# Reading a Binding Surface: A Minibinder Against a Putative Cyclic-Nucleotide Binding Protein

The surface covered here is built from several helices and a short loop on the target. Its middle is greasy, lined with valine, isoleucine, leucine and methionine. Around this lie polar and charged side chains: a histidine and a lysine beside the loop, and a serine, a glutamate and an arginine on the helices. The loop also offers its backbone for hydrogen bonding.

The target is the putative DNA-binding cyclic-nucleotide binding protein from Mariniradius, possibly one domain of it. The binder is a 69-residue minibinder. All structures and all verdicts on binding below are computed; none is an experimental measurement.

Target sequence: MESLQQLFGRFLALPQESQNKLESILTEKTLQKGELWIQEGEICDKIGFIERGLMRSFYYKDKKDITISFSTKGEFISSMSSFISRMPSYESAEALEICQVIEFQYDQLMPLLIEDRHVAYLYQRILEQNYIELEEHLIFSKFKSAKERYLELMETKPYIIHKASVGQIASYLDMSLETLSRIRATI

Starting binder sequence: GEEEILEYLRKFEELFFFVDYFKIEESIKSITDEKDKKIFLEAILEHYDKGLSIEELIELAKKKVKENQ

Predicted structure:
């Protein structure tokens, strides 16, 4: 495992004492391809940081699997609505390949936020990044054309084409496979 | 006909990675006869879970088309 400063430095430089406190509560987990990390209907009690691999979040609508997001190395993952509200998660999360994830449990992390302002500020930065991503995804979904959504996805997350099914990608883009095929043919 | 071909492709969206799906799609574009397209797609569906690479799977499907000409 890399040092916490190597992992989290793009979010916030942490004093060594704060790093030691985080190290004392973290666990590392290896997920196999297809393994559920968060399950719909359960309260999410953890935040993860992806060291390696690709994960997705999804939910079912009328028994149809719909991908909400893709998350990879250097990104945090959680069901933040469930983690914050303590209510059952509406979404599931799964590994699309072998993943290595650093976990922080709710019951260990929340007291640390009270004790250590630097850890609290890191948590704030995680929430800020999550908010930015949600707002950008709303704009993506509501205001960008199908072609613009496709091109943006391929530019920002090219690695998914070898690791996610075409159906998962099509649902993420909110388009039919026929539309996706047509867009690709014109480029 | 065309609806039957679309039915195969809908099944494939959950079975194949993005890259591999579009390799299959590219191969089927070169087939003009609809009977041959069906033979190709049936071979893909029958053999996709047999441990073949996508290239091997496509070659097997092409061979099946050839055997029926």
């Amino acid at each position: 495992m890399e040092s916490l400063q190597q992992l989290f430095g793009r979010f916030l430089a942490l004093p060594q004492e704060s790093q030691n406190k985080l190290e004392s509560i973290l666990t590392e987990k290896t997920l196999q391809k297809g393994e559920l990390w968060i399950q719909e209907g359960e309260i999410c009690d953890k935040i993860g940081f992806i060291e390696r691999g690709l994960m997705r979040s999804f939910y079912y609508k009328d028994k149809k699997d719909i991908t909400i997001s893709f998350s990879t190395k250097g990104e945090f993952i959680s069901s933040m609505s469930s983690f914050i509200s303590r209510m059952p998660s509406y979404e599931s999360a799964e590994a699309l390949e072998i993943c290595q994830v650093i976990e922080f449990q709710y019951d260990q992390l929340m007291p640390l936020l009270i004790e250590d302002r630097h850890v609290a500020y890191l948590y704030q930065r995680i929430l800020e990044q999550n908010y930015i991503e949600l707002e950008e995804h709303l704009i993506f979904s509501k205001f960008k054309s199908a072609k613009e959504r496709y091109l943006e996805l391929m530019e920002t997350k090219p690695y998914i084409i070898h690791k996610a099914s075409v159906g998962q990608i099509a649902s993420y883009l909110d388009m039919s496979l026929e539309t996706l095929s047509r867009i690709r043919a014109t480029i | 006909g065309e609806e039957e071909i679309l039915e195969y492709l809908r099944k494939f969206e959950e079975l194949f990675f993005f890259v591999d799906y579009f390799k299959i799609e590219e191969s089927i574009k070169s087939i003009t006869d609809e009977k041959d397209k069906k033979i190709f797609l049936e071979a893909i569906l029958e053999h996709y879970d047999k441990g073949l690479s996508i290239e091997e799977l496509i070659e097997l499907a092409k061979k099946k088309v050839k055997e029926n000409q």

In the starting model, the binder's first helix, the loop after it and its second helix meet the target. Each variant below is compared with the parent sequence, meaning the best design so far.

## Phe22Glu

Problem: Position 22 lies on the binder's second helix. What happens when its large aromatic side chain becomes an acid?

Solution: The variant is a poorer predicted binder, so the parent sequence stays. Phe22 lies against the target's Val166, Leu180, Ser181 and Arg184. The model gives Glu22 no reliable placement. A likely reason is that a charged group is costly beside Val166 and Leu180, even with Arg184 nearby.

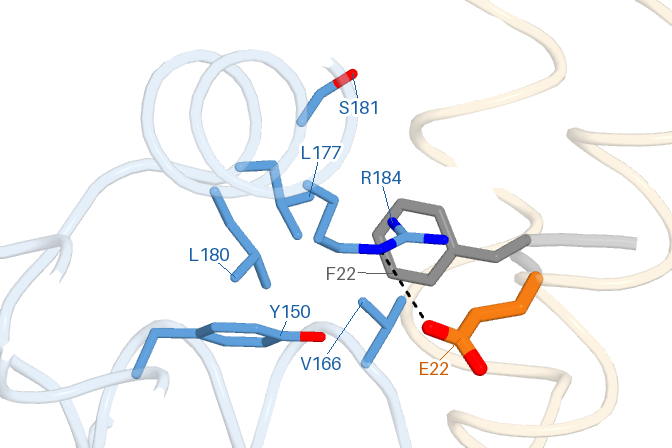
Close-up of Phe22Glu, with the old side chain in gray, the new one in orange and target residues including Val166, Leu180, Ser181 and Arg184 in blue. Only one of the repeated predictions is pictured each time, with dashes for its possible hydrogen bonds; only those that persist from model to model count as bonds in the text.

## Phe16Gln

Problem: Phe16 sits in the binder's loop. Can a polar glutamine replace it?

Solution: Computed binding goes down, and Phe16 is kept. Its one listed contact is a backbone-to-backbone hydrogen bond with the target's Val166. Glutamine has a backbone too, yet its position in the model is uncertain. The contacts alone don't explain the drop; perhaps the loop depends on the bulk or greasiness of phenylalanine.

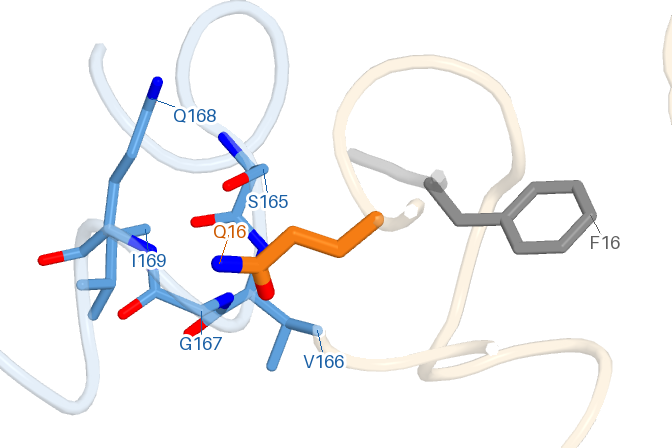
Close-up of Phe16Gln, laid onto the earlier design's pose, near target residues Ser165, Val166 and Gly167.

## Leu6Asn with Tyr21Leu

Problem: Two mutations arrive together, one on each of the binder's first two helices. Leu6 becomes polar, and Tyr21 loses its aromatic ring. Does the pair help?

Solution: This variant ranks lower than the parent sequence, which remains in place. Leu6 only grazes the target's Glu178, while Tyr21 covers Val166 and Leu177. Neither new residue is placed with confidence. Losing the broad tyrosine ring may matter, but the pair can't show which mutation is responsible.

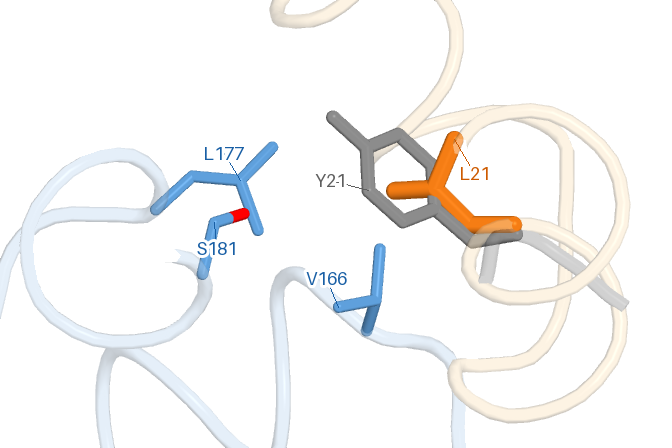
Close-up of Tyr21Leu, laid onto the earlier design's pose, near target residues Val166, Leu177 and Ser181.

## Leu6Tyr

Problem: Position 6, on the first helix, now changes alone, from leucine to the larger tyrosine. Does the extra size find a use?

Solution: The score barely moves, and the parent sequence is retained. Leu6 has only a marginal contact with the target's Glu178, and Tyr6 settles into no lasting one. Elsewhere, the binder's Phe18 no longer rests on Val166. A residue with so little contact probably has little to lose.

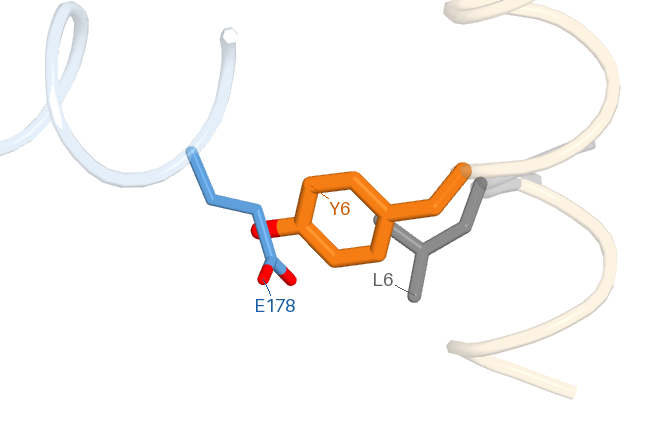
Close-up of Leu6Tyr near the target's Glu178.

## Phe16Ala with Phe22Gly

Problem: Two aromatic residues, one in the loop and one on the second helix, are cut down to very small ones. Can the binder spare both?

Solution: The double variant is predicted to bind worse and is set aside. The parent's Phe16 bonds through its backbone to Val166, and its Phe22 covers Val166, Leu180, Ser181 and Arg184. Neither replacement has a dependable position. Lost aromatic bulk is a plausible cause, though the two effects can't be separated.

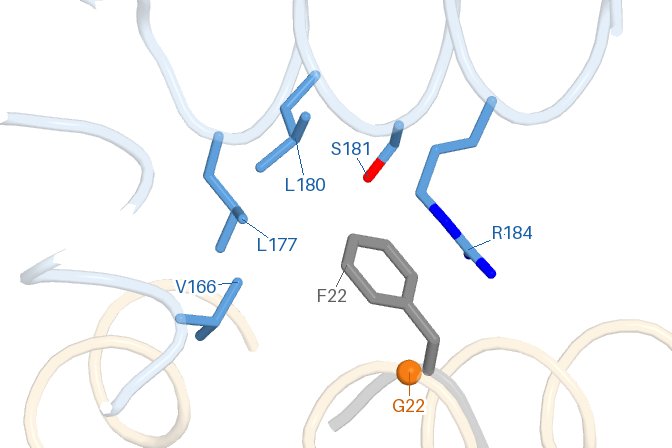
Close-up of Phe22Gly, laid onto the earlier design's pose, near target residues Val166, Leu180, Ser181 and Arg184.

## Glu13Asp

Problem: Near the end of the first helix, Glu13 becomes aspartate: the same charge on a shorter side chain. Does so small a mutation register?

Solution: Yes, the variant is a better predicted binder, and Asp13 enters the parent sequence. Glu13 shares a backbone-to-backbone hydrogen bond with the target's Gly167 and touches Leu177. Asp13 keeps both, adds a hydrogen bond from its own backbone to Ser165, and also lies against Gly167. The shorter side chain may allow a closer fit.

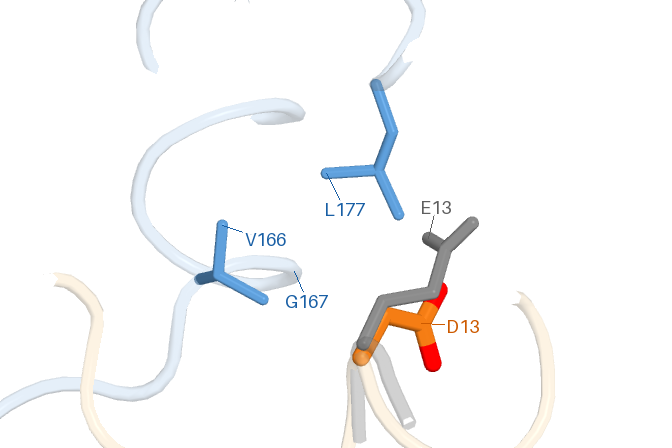
Close-up of Glu13Asp near target residues Val166, Gly167 and Leu177.

## Phe22Asp

Problem: Position 22 on the second helix is tested with the shorter acid, aspartate. Is it tolerated?

Solution: The variant is far inferior by the score, and Phe22 stays. The phenylalanine's contacts with Val166, Leu180, Ser181 and Arg184 give way to a residue the model can't place reliably. Aspartate is both charged and small, so it is probably a poor substitute for a greasy ring here.

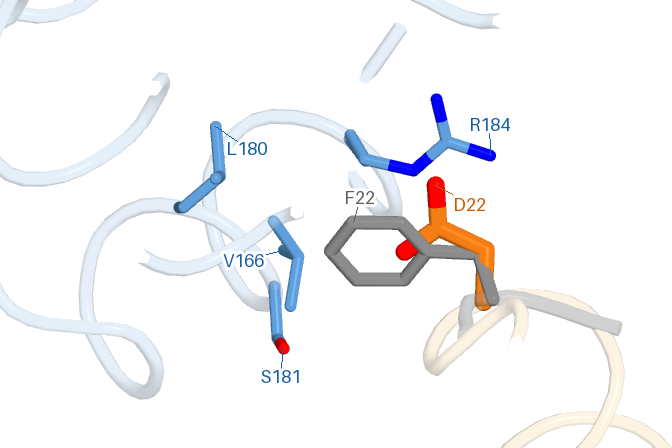
Close-up of Phe22Asp, laid onto the earlier design's pose, near target residues Val166, Leu180, Ser181 and Arg184.

## Phe16Gln with Glu25Gln

Problem: Glutamine returns to loop position 16, now alongside a second mutation that removes the charge of Glu25 on the second helix. How does the pair fare?

Solution: Computed binding falls sharply, and neither mutation is kept. Phe16 holds the target's Val166 through its backbone, and Glu25 hydrogen-bonds to Ser181. Both glutamines lack a trustworthy placement. Phe16Gln also ranked lower alone, but the share due to Glu25Gln remains unknown.

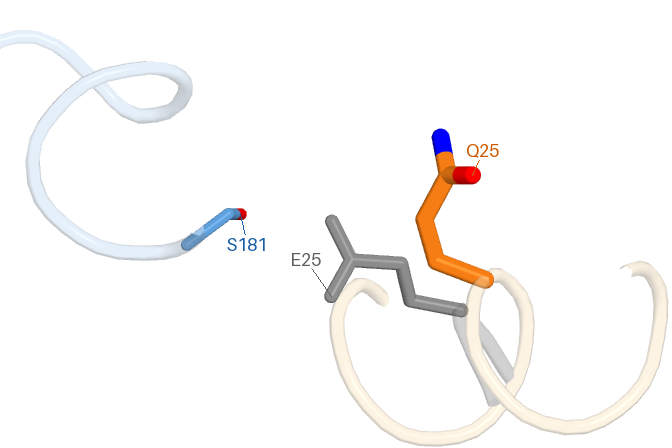
Close-up of Glu25Gln, laid onto the earlier design's pose, near the target's Ser181.

## Phe17Thr

Problem: Phe17, the loop residue just before the second helix, becomes threonine, which is smaller and more polar. What does the interface make of it?

Solution: The variant ranks much higher, and Thr17 joins the parent sequence. Phe17 touches the target's His162, Lys163 and Ala164; Thr17 keeps the first two. Phe18 also loses its contact with Val166, so the contact list doesn't account for the gain. A small, partly polar residue may simply suit the neighborhood of His162 and Lys163 better than an exposed ring.

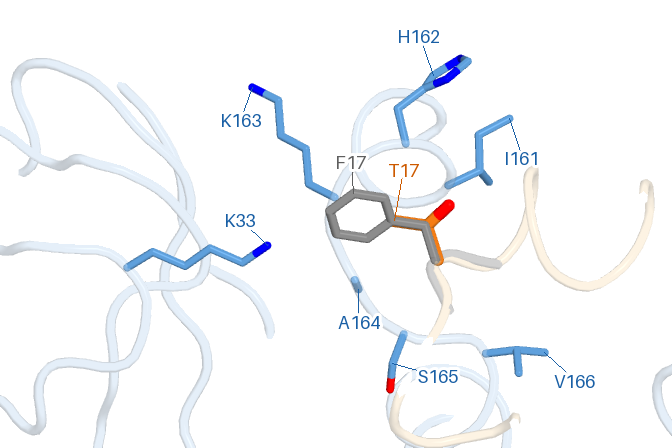
Close-up of Phe17Thr near target residues His162, Lys163 and Ala164.

## Thr17Asp with Phe22Met

Problem: The new Thr17 becomes an acid while Phe22 becomes methionine, which is greasy but not aromatic. Is the combination acceptable?

Solution: It is a far poorer predicted binder, so Thr17 and Phe22 remain. In the parent, Thr17 touches His162 and Lys163, and Phe22 lies over Val166, Ser181 and Arg184. Neither replacement is modelled with confidence. Methionine lacks the flat ring of phenylalanine, which may count, but the blame can't be divided.

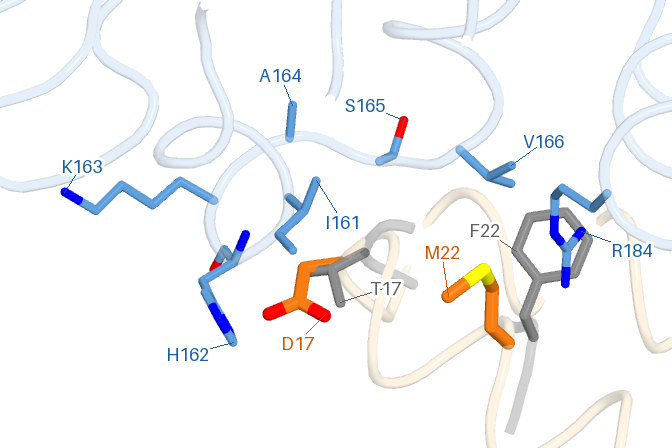
Close-up of Thr17Asp and Phe22Met near target residues His162, Lys163, Val166 and Arg184.

## Phe18Glu

Problem: Phe18 opens the second helix. Could a glutamate there profit from the target's polar groups?

Solution: The variant is predicted to bind far worse, and Phe18 is retained. The phenylalanine fills a pocket formed by Tyr150, Met154, Ile161, Ile169, Leu180 and Arg184. Glu18 does gain a hydrogen bond to Tyr150 and a salt bridge with Arg184, but contacts with Met154 and Leu180 vanish. Burying charge among greasy residues probably costs more than these polar contacts return.

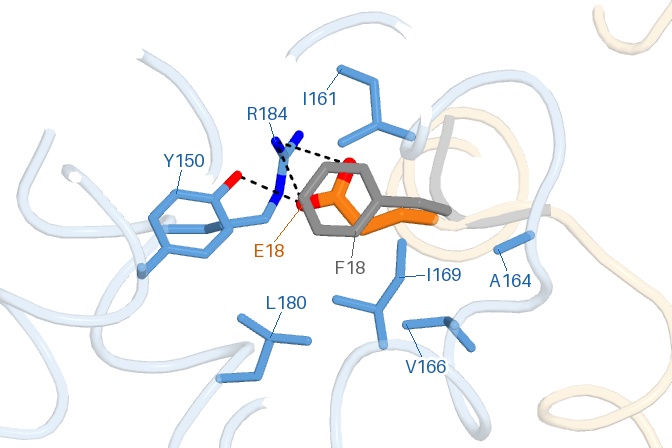
Close-up of Phe18Glu near target residues Tyr150, Ile161, Ile169, Leu180 and Arg184.

## Phe16Tyr with Thr17Phe

Problem: Two neighboring loop positions change at once. Phe16 gains a hydroxyl group as tyrosine, and Thr17 goes back to phenylalanine. Does the loop accept this?

Solution: Computed binding drops steeply, leaving the parent sequence unchanged. Phe16's backbone bond to Val166 and Thr17's contacts with His162 and Lys163 are no longer confidently modelled. The return of Phe17 would be expected to hurt, given the earlier gain from threonine, but the effect of Tyr16 isn't isolated.

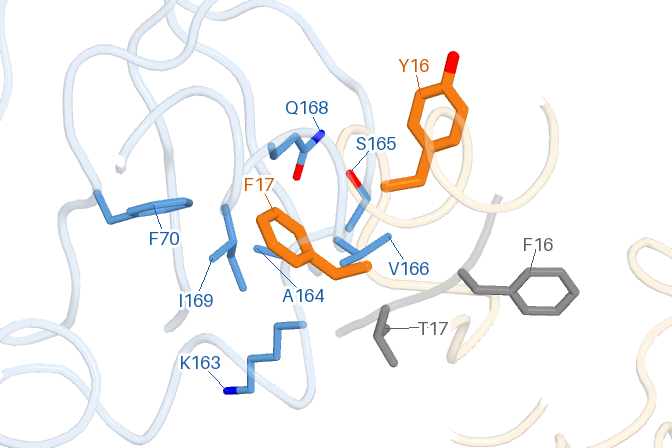
Close-up of Thr17Phe and Phe16Tyr, laid onto the earlier design's pose, near target residues Lys163, Ala164, Ser165 and Val166.

## Leu6Lys with Glu26Asp

Problem: Leu6 on the first helix becomes positively charged, while Glu26 on the second is shortened to aspartate. What does the pair do?

Solution: The variant is superior by the score, and both mutations are carried forward. Leu6 has no lasting contact in the parent, whereas Lys6 forms a salt bridge with the target's Glu178. Asp26 preserves Glu26's salt bridge with Arg184. Opposite charges make the Lys6 contact a reasonable source of the gain, though the pair leaves this unproven.

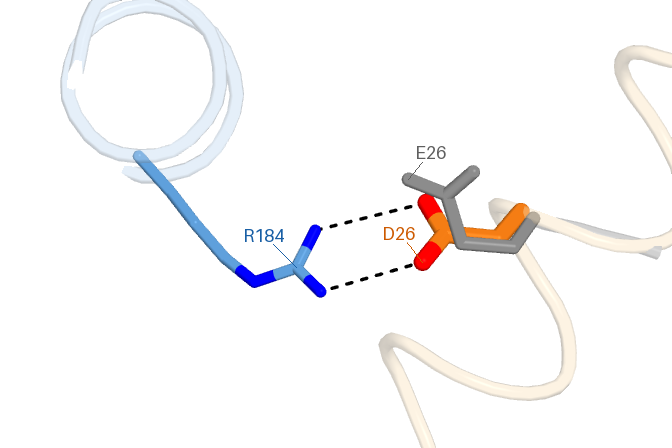
Close-up of Glu26Asp near the target's Arg184.

## Glu14Asn

Problem: Glu14, on the first helix, becomes asparagine, giving up its charge but staying polar. Does this matter at the edge of the interface?

Solution: Computed binding goes up, and Asn14 becomes part of the parent sequence. The contacts hardly explain it: Glu14 lightly brushes the target's Ser165, and Asn14 does the same while also reaching Gly167. A smaller, neutral side chain may be easier to accommodate beside this loop.

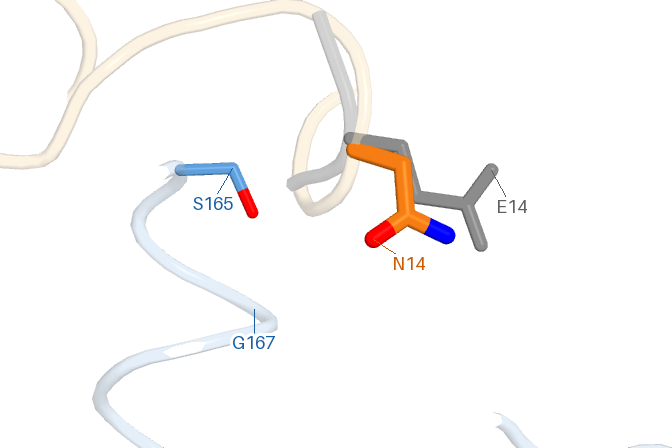
Close-up of Glu14Asn near target residues Ser165 and Gly167.

## Phe16Trp

Problem: Loop position 16 now receives tryptophan, an even larger aromatic. Is more ring better?

Solution: The variant ranks far lower, and Phe16 stays. Yet Trp16 keeps the backbone bond to the target's Val166, and Phe18 even gains one with Ile161. The listed contacts therefore offer no explanation; the added bulk may be hard to fit within the loop.

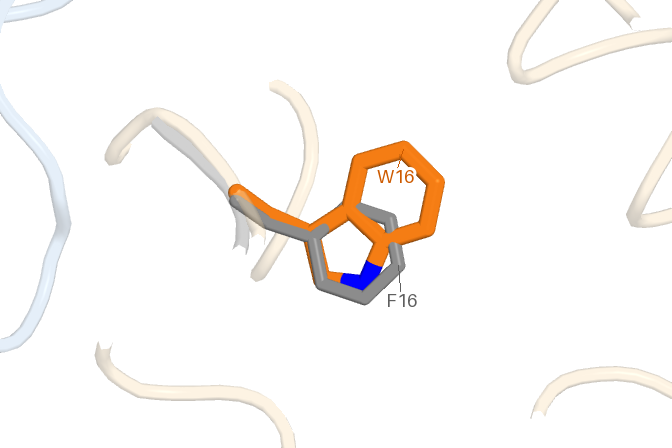
Close-up of Phe16Trp, with no target residue close enough to be drawn.

## Phe18Glu in the updated parent

Problem: The parent sequence has changed since glutamate was last placed at position 18. Does the new background alter the answer?

Solution: No, the variant is again a much worse predicted binder, and the parent stands. Phe18 touches Tyr150, Met154, Ile161, Ile169 and Leu180. Glu18 hydrogen-bonds to Tyr150 and keeps the backbone bond to Ala164, but loses Met154 and Leu180. The same inference holds: this greasy pocket is a poor home for a charge.

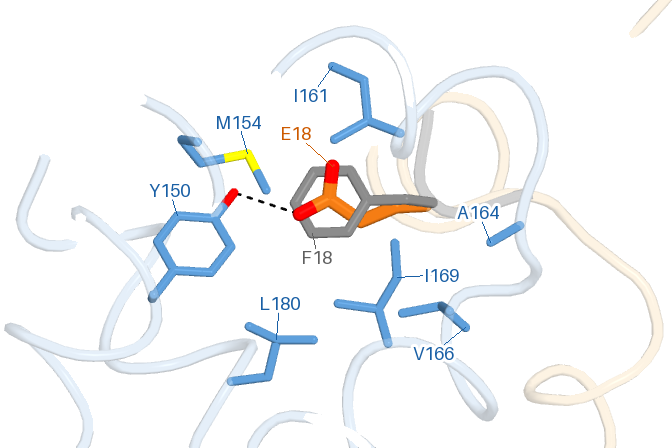
Close-up of Phe18Glu near target residues Tyr150, Met154, Ile161, Ile169 and Leu180.

## The final design

The best design carries Leu6Lys, Glu13Asp, Glu14Asn, Phe17Thr and Glu26Asp, and it ranks far higher than the starting sequence. In its final model, Arg10 forms the salt bridge with the target's Glu178, and Lys6 is not among the confident contacts, so the role of Lys6 remains uncertain.

Final binder sequence: GEEEIKEYLRKFDNLFTFVDYFKIEDSIKSITDEKDKKIFLEAILEHYDKGLSIEELIELAKKKVKENQ

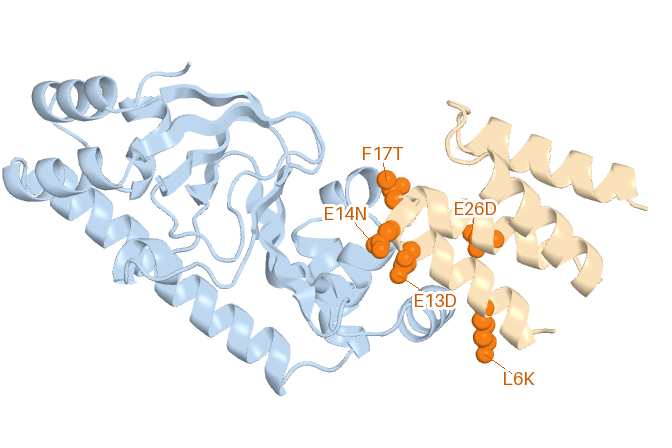
The whole final complex, with the target in pale blue, the binder in pale orange and the side chains that differ from the start as orange spheres.

## What this target wants from a binder

The predictions favor a greasy, aromatic core. Phe18 belongs in the pocket around Met154, Ile161, Ile169 and Leu180, where glutamate fails twice. Phe22 suits Val166 and Leu180: both acids fail there alone, while glycine and methionine fail only in company, so their verdict is less certain. Tyr21 covers Val166 and Leu177, and its one replacement, leucine, was also tested in a pair.

Keep phenylalanine at position 16. Glutamine and tryptophan each rank lower alone, although the visible backbone bond to Val166 doesn't say why. At position 17, beside His162 and Lys163, the predictions prefer small threonine to phenylalanine; aspartate is doubtful, having been tried only with another mutation.

At the rim, compact polar residues do well: Asp13 near Ser165 and Gly167, and Asn14 beside them. Charges are best matched to the target's own, with a positive side chain toward Glu178 and an acid, such as Asp26, toward Arg184. Glu25, which bonds to Ser181, is sensible to keep, but its importance was never isolated. Above all, avoid placing acids in the greasy center, even when a polar partner lies within reach.